# Mutating a nanobody against a U2A'/phosphoprotein 32 family domain

The target is a U2A'/phosphoprotein 32 family A C-terminal domain-containing protein from Cucujiformia beetles, possibly just one domain of it. The site lies near the start of the chain, where a strand, a short helix and neighbouring loops meet.

Target sequence: MFFFCFSINKINSLADFQYCKRLEELYIRQNDIRDLNEVVYLQNLSNLKNLWLGENPCSNTEGYRRAVLKALPQLQKLDNIAVTQEELRDAQRNGR

Starting nanobody: EVQLVESGGGLVQAGGSLRLSCVASGIGANLDAMAWYRQPPGNERDWVATIVRSLTEYADSVKGRFTVSRDNAKNTLYLQMNSLEPEDTATYYCWDDDTDIWGQGTLVTVSS

Co-folded model of the target and the binder:
């Protein structure tokens, strides 16, 4: 199985998803993920290509998209917006 | 090298209950993310329920009636099926995400 779609509005951590090694898509919009550092749990999901994390408290963080792409360079789409190679190169640069 | 064996299927009347078991064995089994699927006669295999560590999710058709759980000491995944309906008739399979291995299935028949 290559995707999870969670409509539960109470999920507050991404930690359990690190064990879904074959996960390609994670749709967790409108949940309660507060700390943007939670995305680090998804770093080793090498097949993860599509993430919807919008409308979580962590998505209000300044520099949100850049920070997510820095942590998850394997993504092809974030919040239904295609990721460009230029964005990835910019996100991997240390500092801003 | 990892094997999954389902059991607990059988014939039950509508409104009844069954508990299915999936016992995992083999070197290197990591059972953090597992799922139940079912294949009704003459149909495709459908997703039923998933457990990832403590997180669970269910197909809409079984929410409130089915519960997935796990006993890590026994390397066993369970599916408690309550309020069974004839539409629940299927061969039930367990699946492990880490290995992408399926069990051989256990048949559940729900009579009216």
């Amino acid at each position: 199985m290559f995707f999870f779609c969670f409509s539960i509005n109470k999920i507050n951590s991404l930690a359990d998803f690190q064990y879904c090694k074959r996960l390609e898509e994670l749709y967790i919009r409108q949940n309660d993920i507060r700390d943007l550092n939670e995305v680090v749990y998804l770093q080793n999901l090498s097949n993860l290509k599509n993430l919807w994390l919008g409308e979580n408290p962590c998505s209000n963080t300044e520099g949100y998209r850049r920070a997510v792409l820095k942590a998850l360079p394997q993504l092809q789409k974030l919040d239904n917006i295609a990721v460009t190679q230029e964005e990835l190169r910019d996100a991997q640069r240390n500092g801003r | 090298e990892v094997q999954l064996v389902e059991s607990g299927g059988g014939l039950v009347q509508a409104g009844g209950s069954l508990r299915l078991s999936c016992v995992a064995s083999g070197i290197g089994a990591n059972l953090d993310a597992m799922a139940w699927y079912r294949q009704p006669p003459g149909n495709e295999r459908d997703w039923v329920a998933t457990i990832v560590r403590s997180l669970t999710e269910y197909a809409d058709s079984v929410k409130g009636r089915f519960t997935v759980s796990r006993d890590n000491a026994k390397n066993t995944l369970y599916l408690q099926m309550n309020s069974l309906e004839p539409e629940d008739t299927a061969t039930y399979y367990c699946w492990d995400d880490d290995t992408d291995i399926w069990g051989q299935g256990t048949l559940v028949t729900v009579s009216s």

Every structure and outcome here is computed, and none has been confirmed by experiment. Numbering runs sequentially along each chain, without an antibody scheme. Residues numbered below 25 here belong to the target, and higher ones to the nanobody. Each variant is made from, and compared with, the best design so far, called the parent.

## 1. A33Q and D97F

Would you keep this variant or drop it? Keep it; predicted binding improves, and it becomes the parent.

In CDR3, Asp97 hydrogen-bonds to the target backbone at Lys21 and Arg22. Phe97 gives that up to lie against Phe2, Phe4, Arg22 and Leu23, a largely greasy patch that plausibly suits a ring. In CDR1, Gln33 touches Cys20 as alanine did. Elsewhere, Arg53 gains a salt bridge to Asp16, while framework contacts with Met1 disappear. The two mutations share the credit.

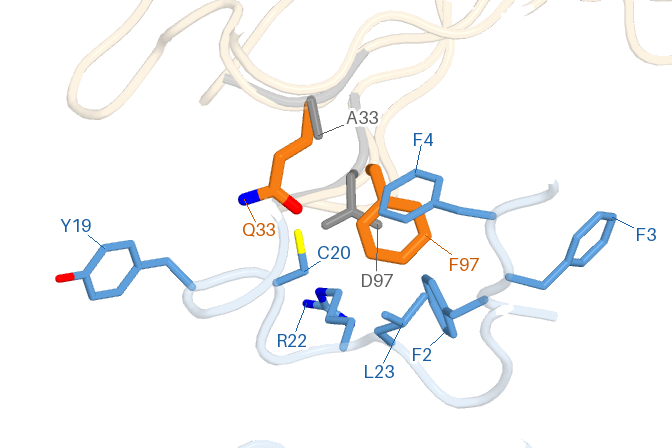
D97F and A33Q near Phe2, Phe4, Cys20 and Arg22, with the old binder laid onto the new pose, old side chains gray, new ones orange and target residues blue. These views use one predicted model apiece and draw its polar contacts as dashes; the text follows the consensus of the predictions, so the two can differ.

## 2. S54T and F97P

Does binding get worse or better here? Much worse, the prediction says.

No reliable placement on the target emerges. In the parent, Ser54 of CDR2 hydrogen-bonds to Asp16. Threonine retains a hydroxyl, whereas proline removes the aromatic ring and constrains CDR3, making it the likelier culprit.

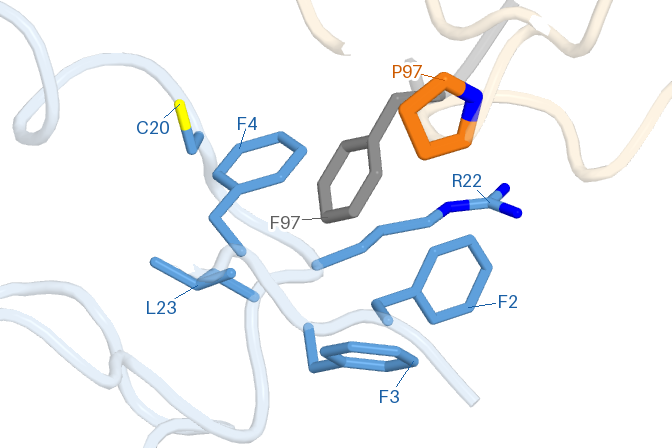
F97P beside the target's Phe2, Phe4, Arg22 and Leu23.

## 3. L55F and T99S

What is the expected effect of this pair? It is expected to diminish binding sharply.

The model cannot settle on a complex. Leu55 of CDR2 nestles among Phe6, Ile11, Asp16 and Phe17, where a rigid ring may not fit. Thr99 only grazes Arg22, so its replacement seems less suspect.

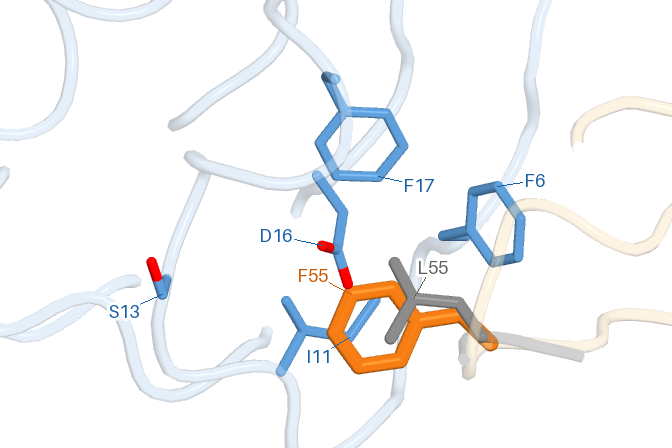
L55F among the target's Phe6, Ile11, Asp16 and Phe17.

## 4. D98E and D100E

Does this variant bind less or more avidly than the parent? Far less avidly, as modelled.

Both CDR3 acids lengthen by one carbon. Glu98 keeps the backbone hydrogen bond to Arg22, and Glu100 stays against Phe2 while adding a salt bridge to Arg22. These contacts leave the loss unexplained.

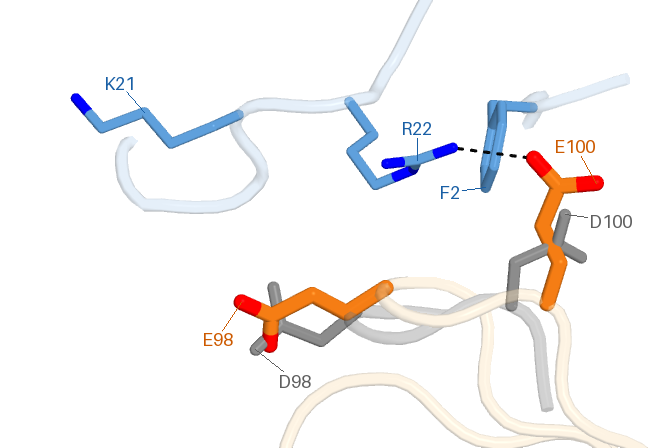
D98E and D100E near the target's Phe2, Lys21 and Arg22.

## 5. A29S and E57S

Is this pair neutral for binding? No, it is predicted to be beneficial, and both mutations carry forward.

Glu57 of CDR2 touches Phe6 and hydrogen-bonds to Asn9. Ser57 still touches Phe6 but bonds to the backbone of Cys5, which framework Trp47 now also contacts. A short side chain may let the target's strand come closer. Position 29 in CDR1 makes no lasting contact either way, though an indirect contribution remains possible.

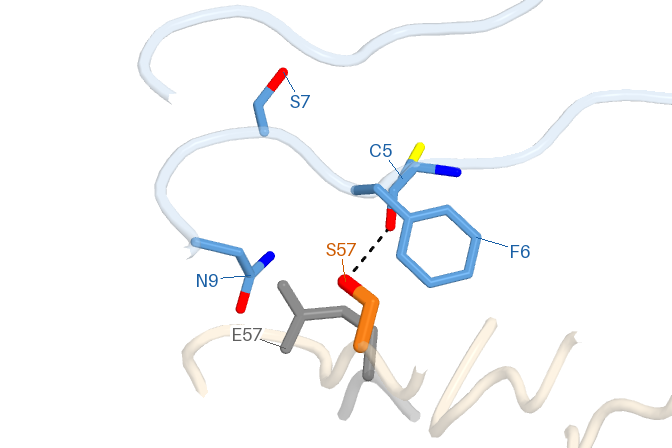
E57S beside the target's Cys5, Phe6 and Asn9.

## 6. L55Y and S57P

Should we call this a gain-of-binding variant? No, it loses heavily in predicted binding.

The complex becomes too uncertain to read. Tyrosine, like phenylalanine before it, may crowd the space Leu55 fills, and proline lacks the hydroxyl that Ser57 can offer Cys5.

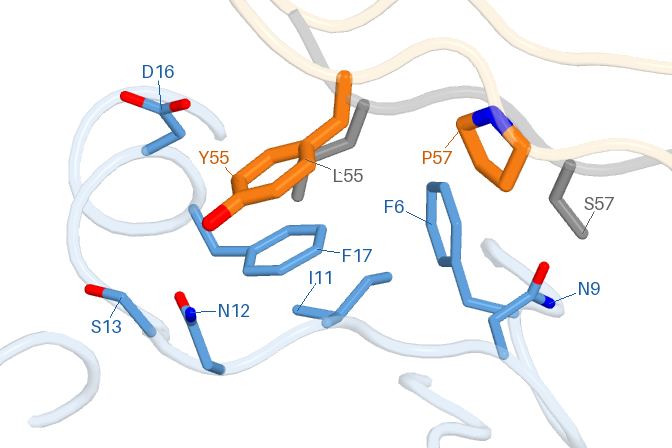
L55Y and S57P near the target's Phe6, Ile11 and Phe17.

## 7. T50V and S57L

Do we keep these or drop them? Drop them; computed binding suffers badly.

Val50 in CDR2 touches Phe4 and Phe6 just as threonine does. Leu57 still meets Phe6 but loses the Cys5 hydrogen bond, and the Trp47 contact with Cys5 goes too, as does Leu55's with Phe6. New hydrogen bonds from Gln33 and Ser54 apparently cannot compensate.

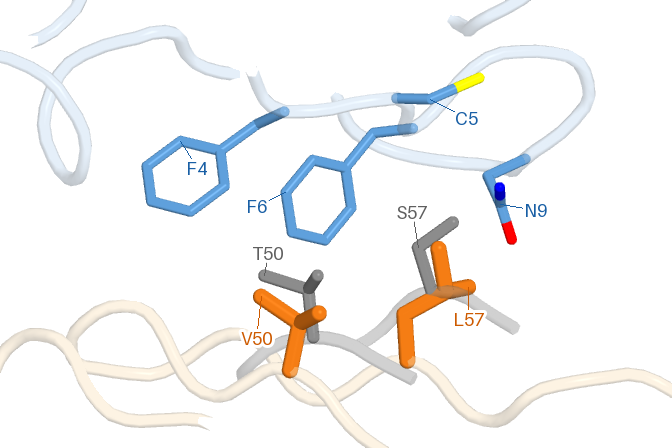
T50V and S57L beside the target's Phe4, Cys5 and Phe6.

## 8. Q33A and S57D

Is binding worse or better with this pair? Much worse, by prediction.

Ala33 leaves Cys20 and merely brushes Phe4. Asp57 stays on Phe6 and bonds to Asn9 instead of Cys5, and Trp47 loses Cys5 again. An ionized carboxylate cannot donate a hydrogen bond as serine does, which may matter here.

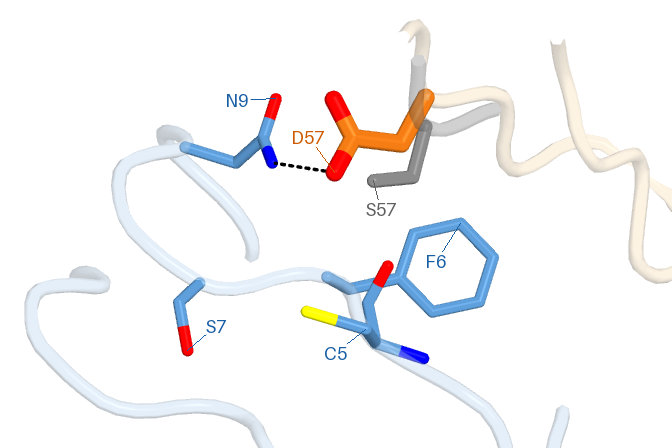
S57D beside the target's Cys5, Phe6 and Asn9.

## 9. V52I and F97I

What should we expect from two isoleucines? They are expected to diminish binding.

Ile52 in CDR2 preserves valine's contacts with Phe4, Phe6 and Phe17. Ile97 holds Phe2 and Phe4 but no longer reaches Arg22 or Leu23, suggesting that hydrophobicity without reach falls short.

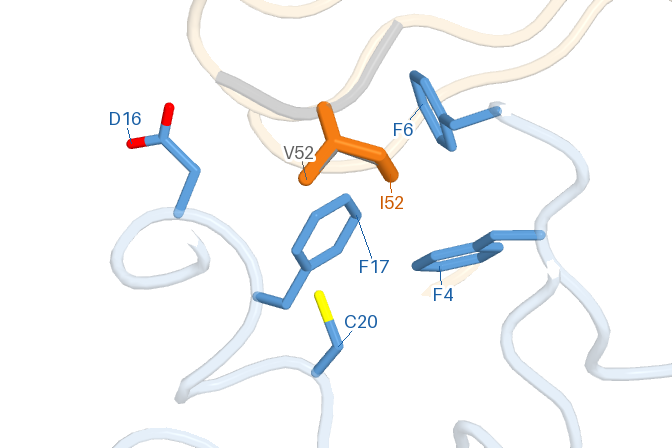
V52I among the target's Phe4, Phe6 and Phe17.

## 10. F97V and D98N

Will this variant bind less or more avidly? Less avidly, the model predicts.

Val97, like isoleucine, covers Phe2 and Phe4 while giving up Arg22 and Leu23. Asn98 drops a charge but retains the backbone bond to Arg22. The shared pattern points toward the missing ring.

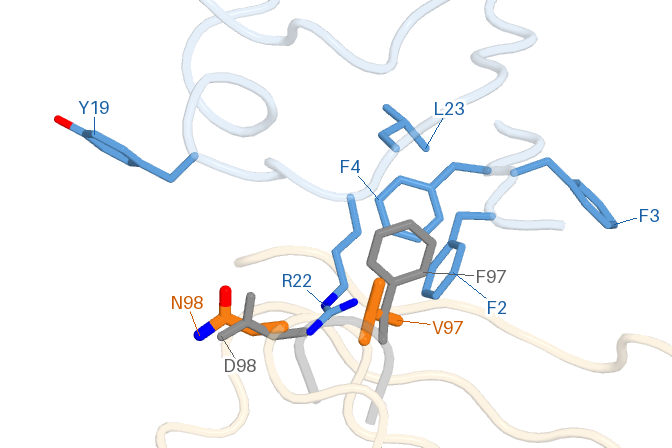
F97V and D98N near the target's Phe2, Phe4, Arg22 and Leu23.

## 11. R53D and F97W

Are these changes neutral? No, they are predicted to be severely detrimental.

No trustworthy arrangement is found. Asp53 replaces CDR2's salt bridge to Asp16 with a like charge, and tryptophan may be too broad for the place Phe97 occupies. Either could be responsible.

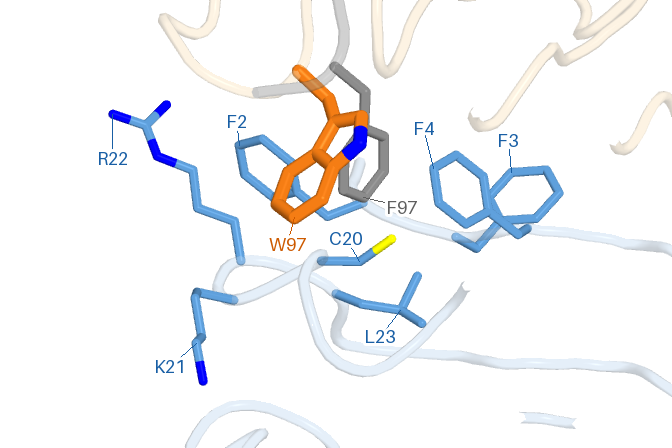
F97W beside the target's Phe2, Phe4, Arg22 and Leu23.

## 12. S57E and F97Y

Does this count as a gain of binding? No, the computed loss is large.

Tyr97 adds hydrogen bonds to the backbone of Cys20, Arg22 and Leu23, but stops packing against Leu23. Glu57 returns to Asn9 and abandons Cys5, while Trp47 loses Cys5 and Thr50 loses Phe6. The new bonds may not repay the looser CDR2 fit or the cost of burying a hydroxyl.

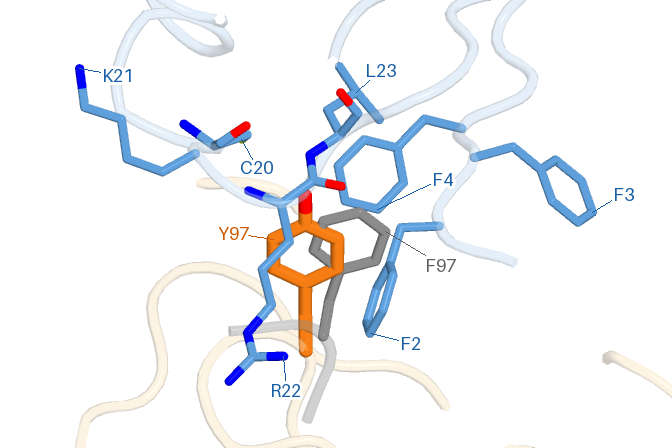
F97Y beside the target's Phe2, Phe4, Cys20, Arg22 and Leu23.

## 13. R53N and F97R

Would you keep this pair? Drop it; predicted binding suffers greatly.

The model offers no convincing complex. Neutral Asn53 cannot form the salt bridge to Asp16, and Arg97 would bring positive charge to a greasy patch beside Arg22.

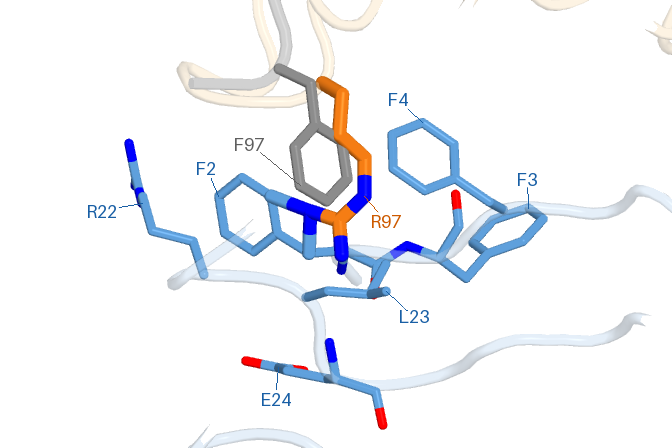
F97R near the target's Phe2, Phe4, Arg22 and Leu23.

## 14. T50S and S54K

Does binding get worse or better now? Better, as computed, and this variant becomes the parent.

Ser54 only skims Asp16 in the parent, whereas Lys54 forms a salt bridge with it, alongside Arg53. Ser50 maintains threonine's contacts with Phe4 and Phe6, and Gln33 gains a hydrogen bond to the Tyr19 backbone. The added charge is an appealing explanation, but neither mutation is tested alone.

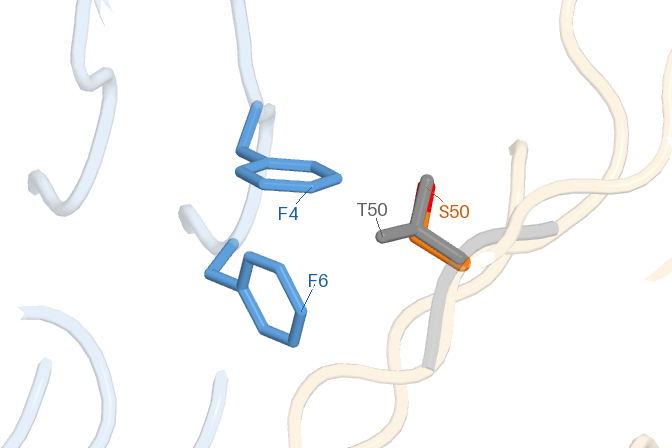
T50S beside the target's Phe4 and Phe6.

## 15. S57V and D100L

What effect is expected here? Binding is expected to fall steeply.

Val57 retains Phe6 but forfeits the hydrogen bonds Ser57 makes in this parent to Cys5 and Asn9. Trp47 and Ser50 lose their hold on the target as well. Leu100 adds Arg22 to its Phe2 contact, seemingly too little in return.

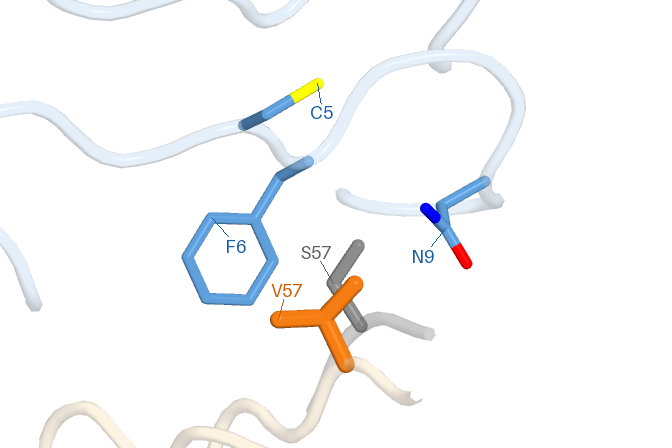
S57V beside the target's Cys5, Phe6 and Asn9.

## 16. T56H and D100N

Is this variant less or more avid than the parent? About equally avid in the prediction, so the parent stays.

His56 in CDR2, like threonine, only brushes Phe6 and Asn9. Asn100 rests on Phe2 as aspartate does, suggesting that this contact needs no charge.

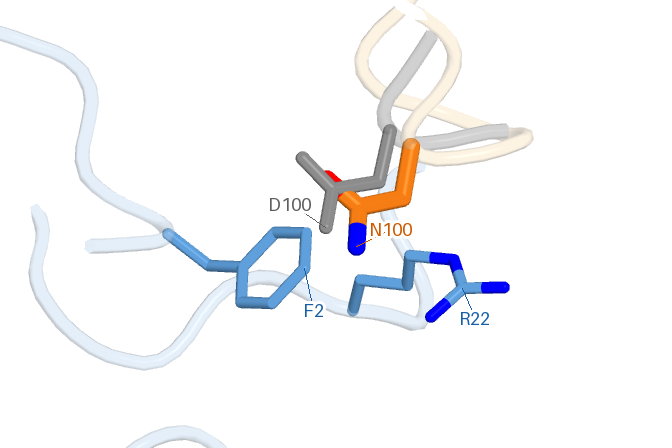
D100N near the target's Phe2 and Arg22.

## 17. Q33A and D98E

Is this combination neutral? No, it is strongly detrimental in the model.

Ala33 trades the Tyr19 hydrogen bond and Cys20 contact for Phe4, which Ser50 loses, while Phe97 picks up Cys20. Glu98 keeps its backbone bond to Arg22. Both mutations have appeared in other poorly faring variants, so the blame cannot be divided.

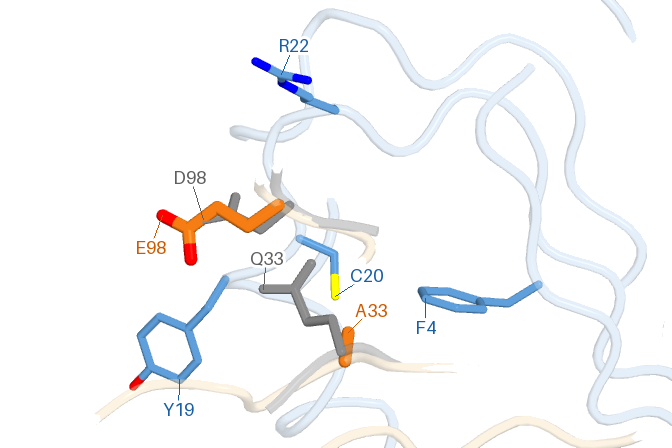
Q33A and D98E near the target's Phe4, Tyr19, Cys20 and Arg22.

## What this target wants

The best design is variant 14, carrying A29S, A33Q, T50S, S54K, E57S and D97F. Its interface is confidently modelled, and its predicted binding far exceeds that of the start.

Final nanobody: EVQLVESGGGLVQAGGSLRLSCVASGIGSNLDQMAWYRQPPGNERDWVASIVRKLTSYADSVKGRFTVSRDNAKNTLYLQMNSLEPEDTATYYCWDFDTDIWGQGTLVTVSS

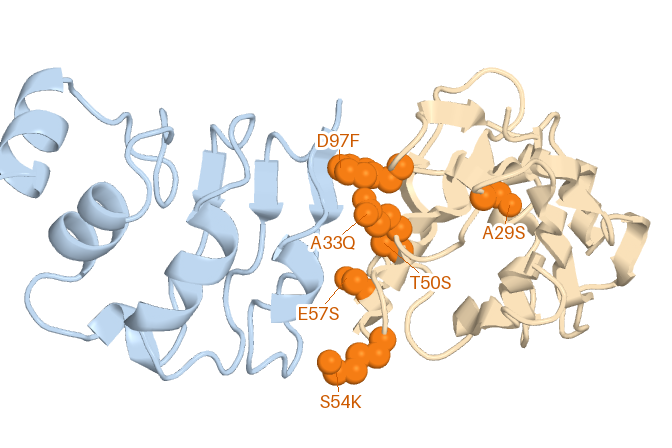
The final complex, with the target pale blue, the nanobody pale orange and side chains that differ from the start as orange spheres.

Because mutations come in pairs, each preference is an inference. The predictions favor well-fitted hydrophobic side chains on the target's exposed phenylalanines: Phe97 spanning Phe2, Phe4, Arg22 and Leu23, with Val52 and Leu55 against Phe6 and Phe17. They favor small hydroxyl-bearing residues along the strand, with Ser57 bonding to the Cys5 backbone and Ser50 touching Phe4 and Phe6. They also favor positive charge at 53 and 54 facing Asp16, and glutamine at 33 reaching Tyr19 and Cys20, while Asp98 holds Arg22 through the backbone.

The predictions discourage rings at 55, loss of the charge at 53, alanine at 33, glutamate at 98, and every tested replacement for Ser57 or Phe97. An extra hydrogen bond or salt bridge is, by itself, no assurance of better predicted binding.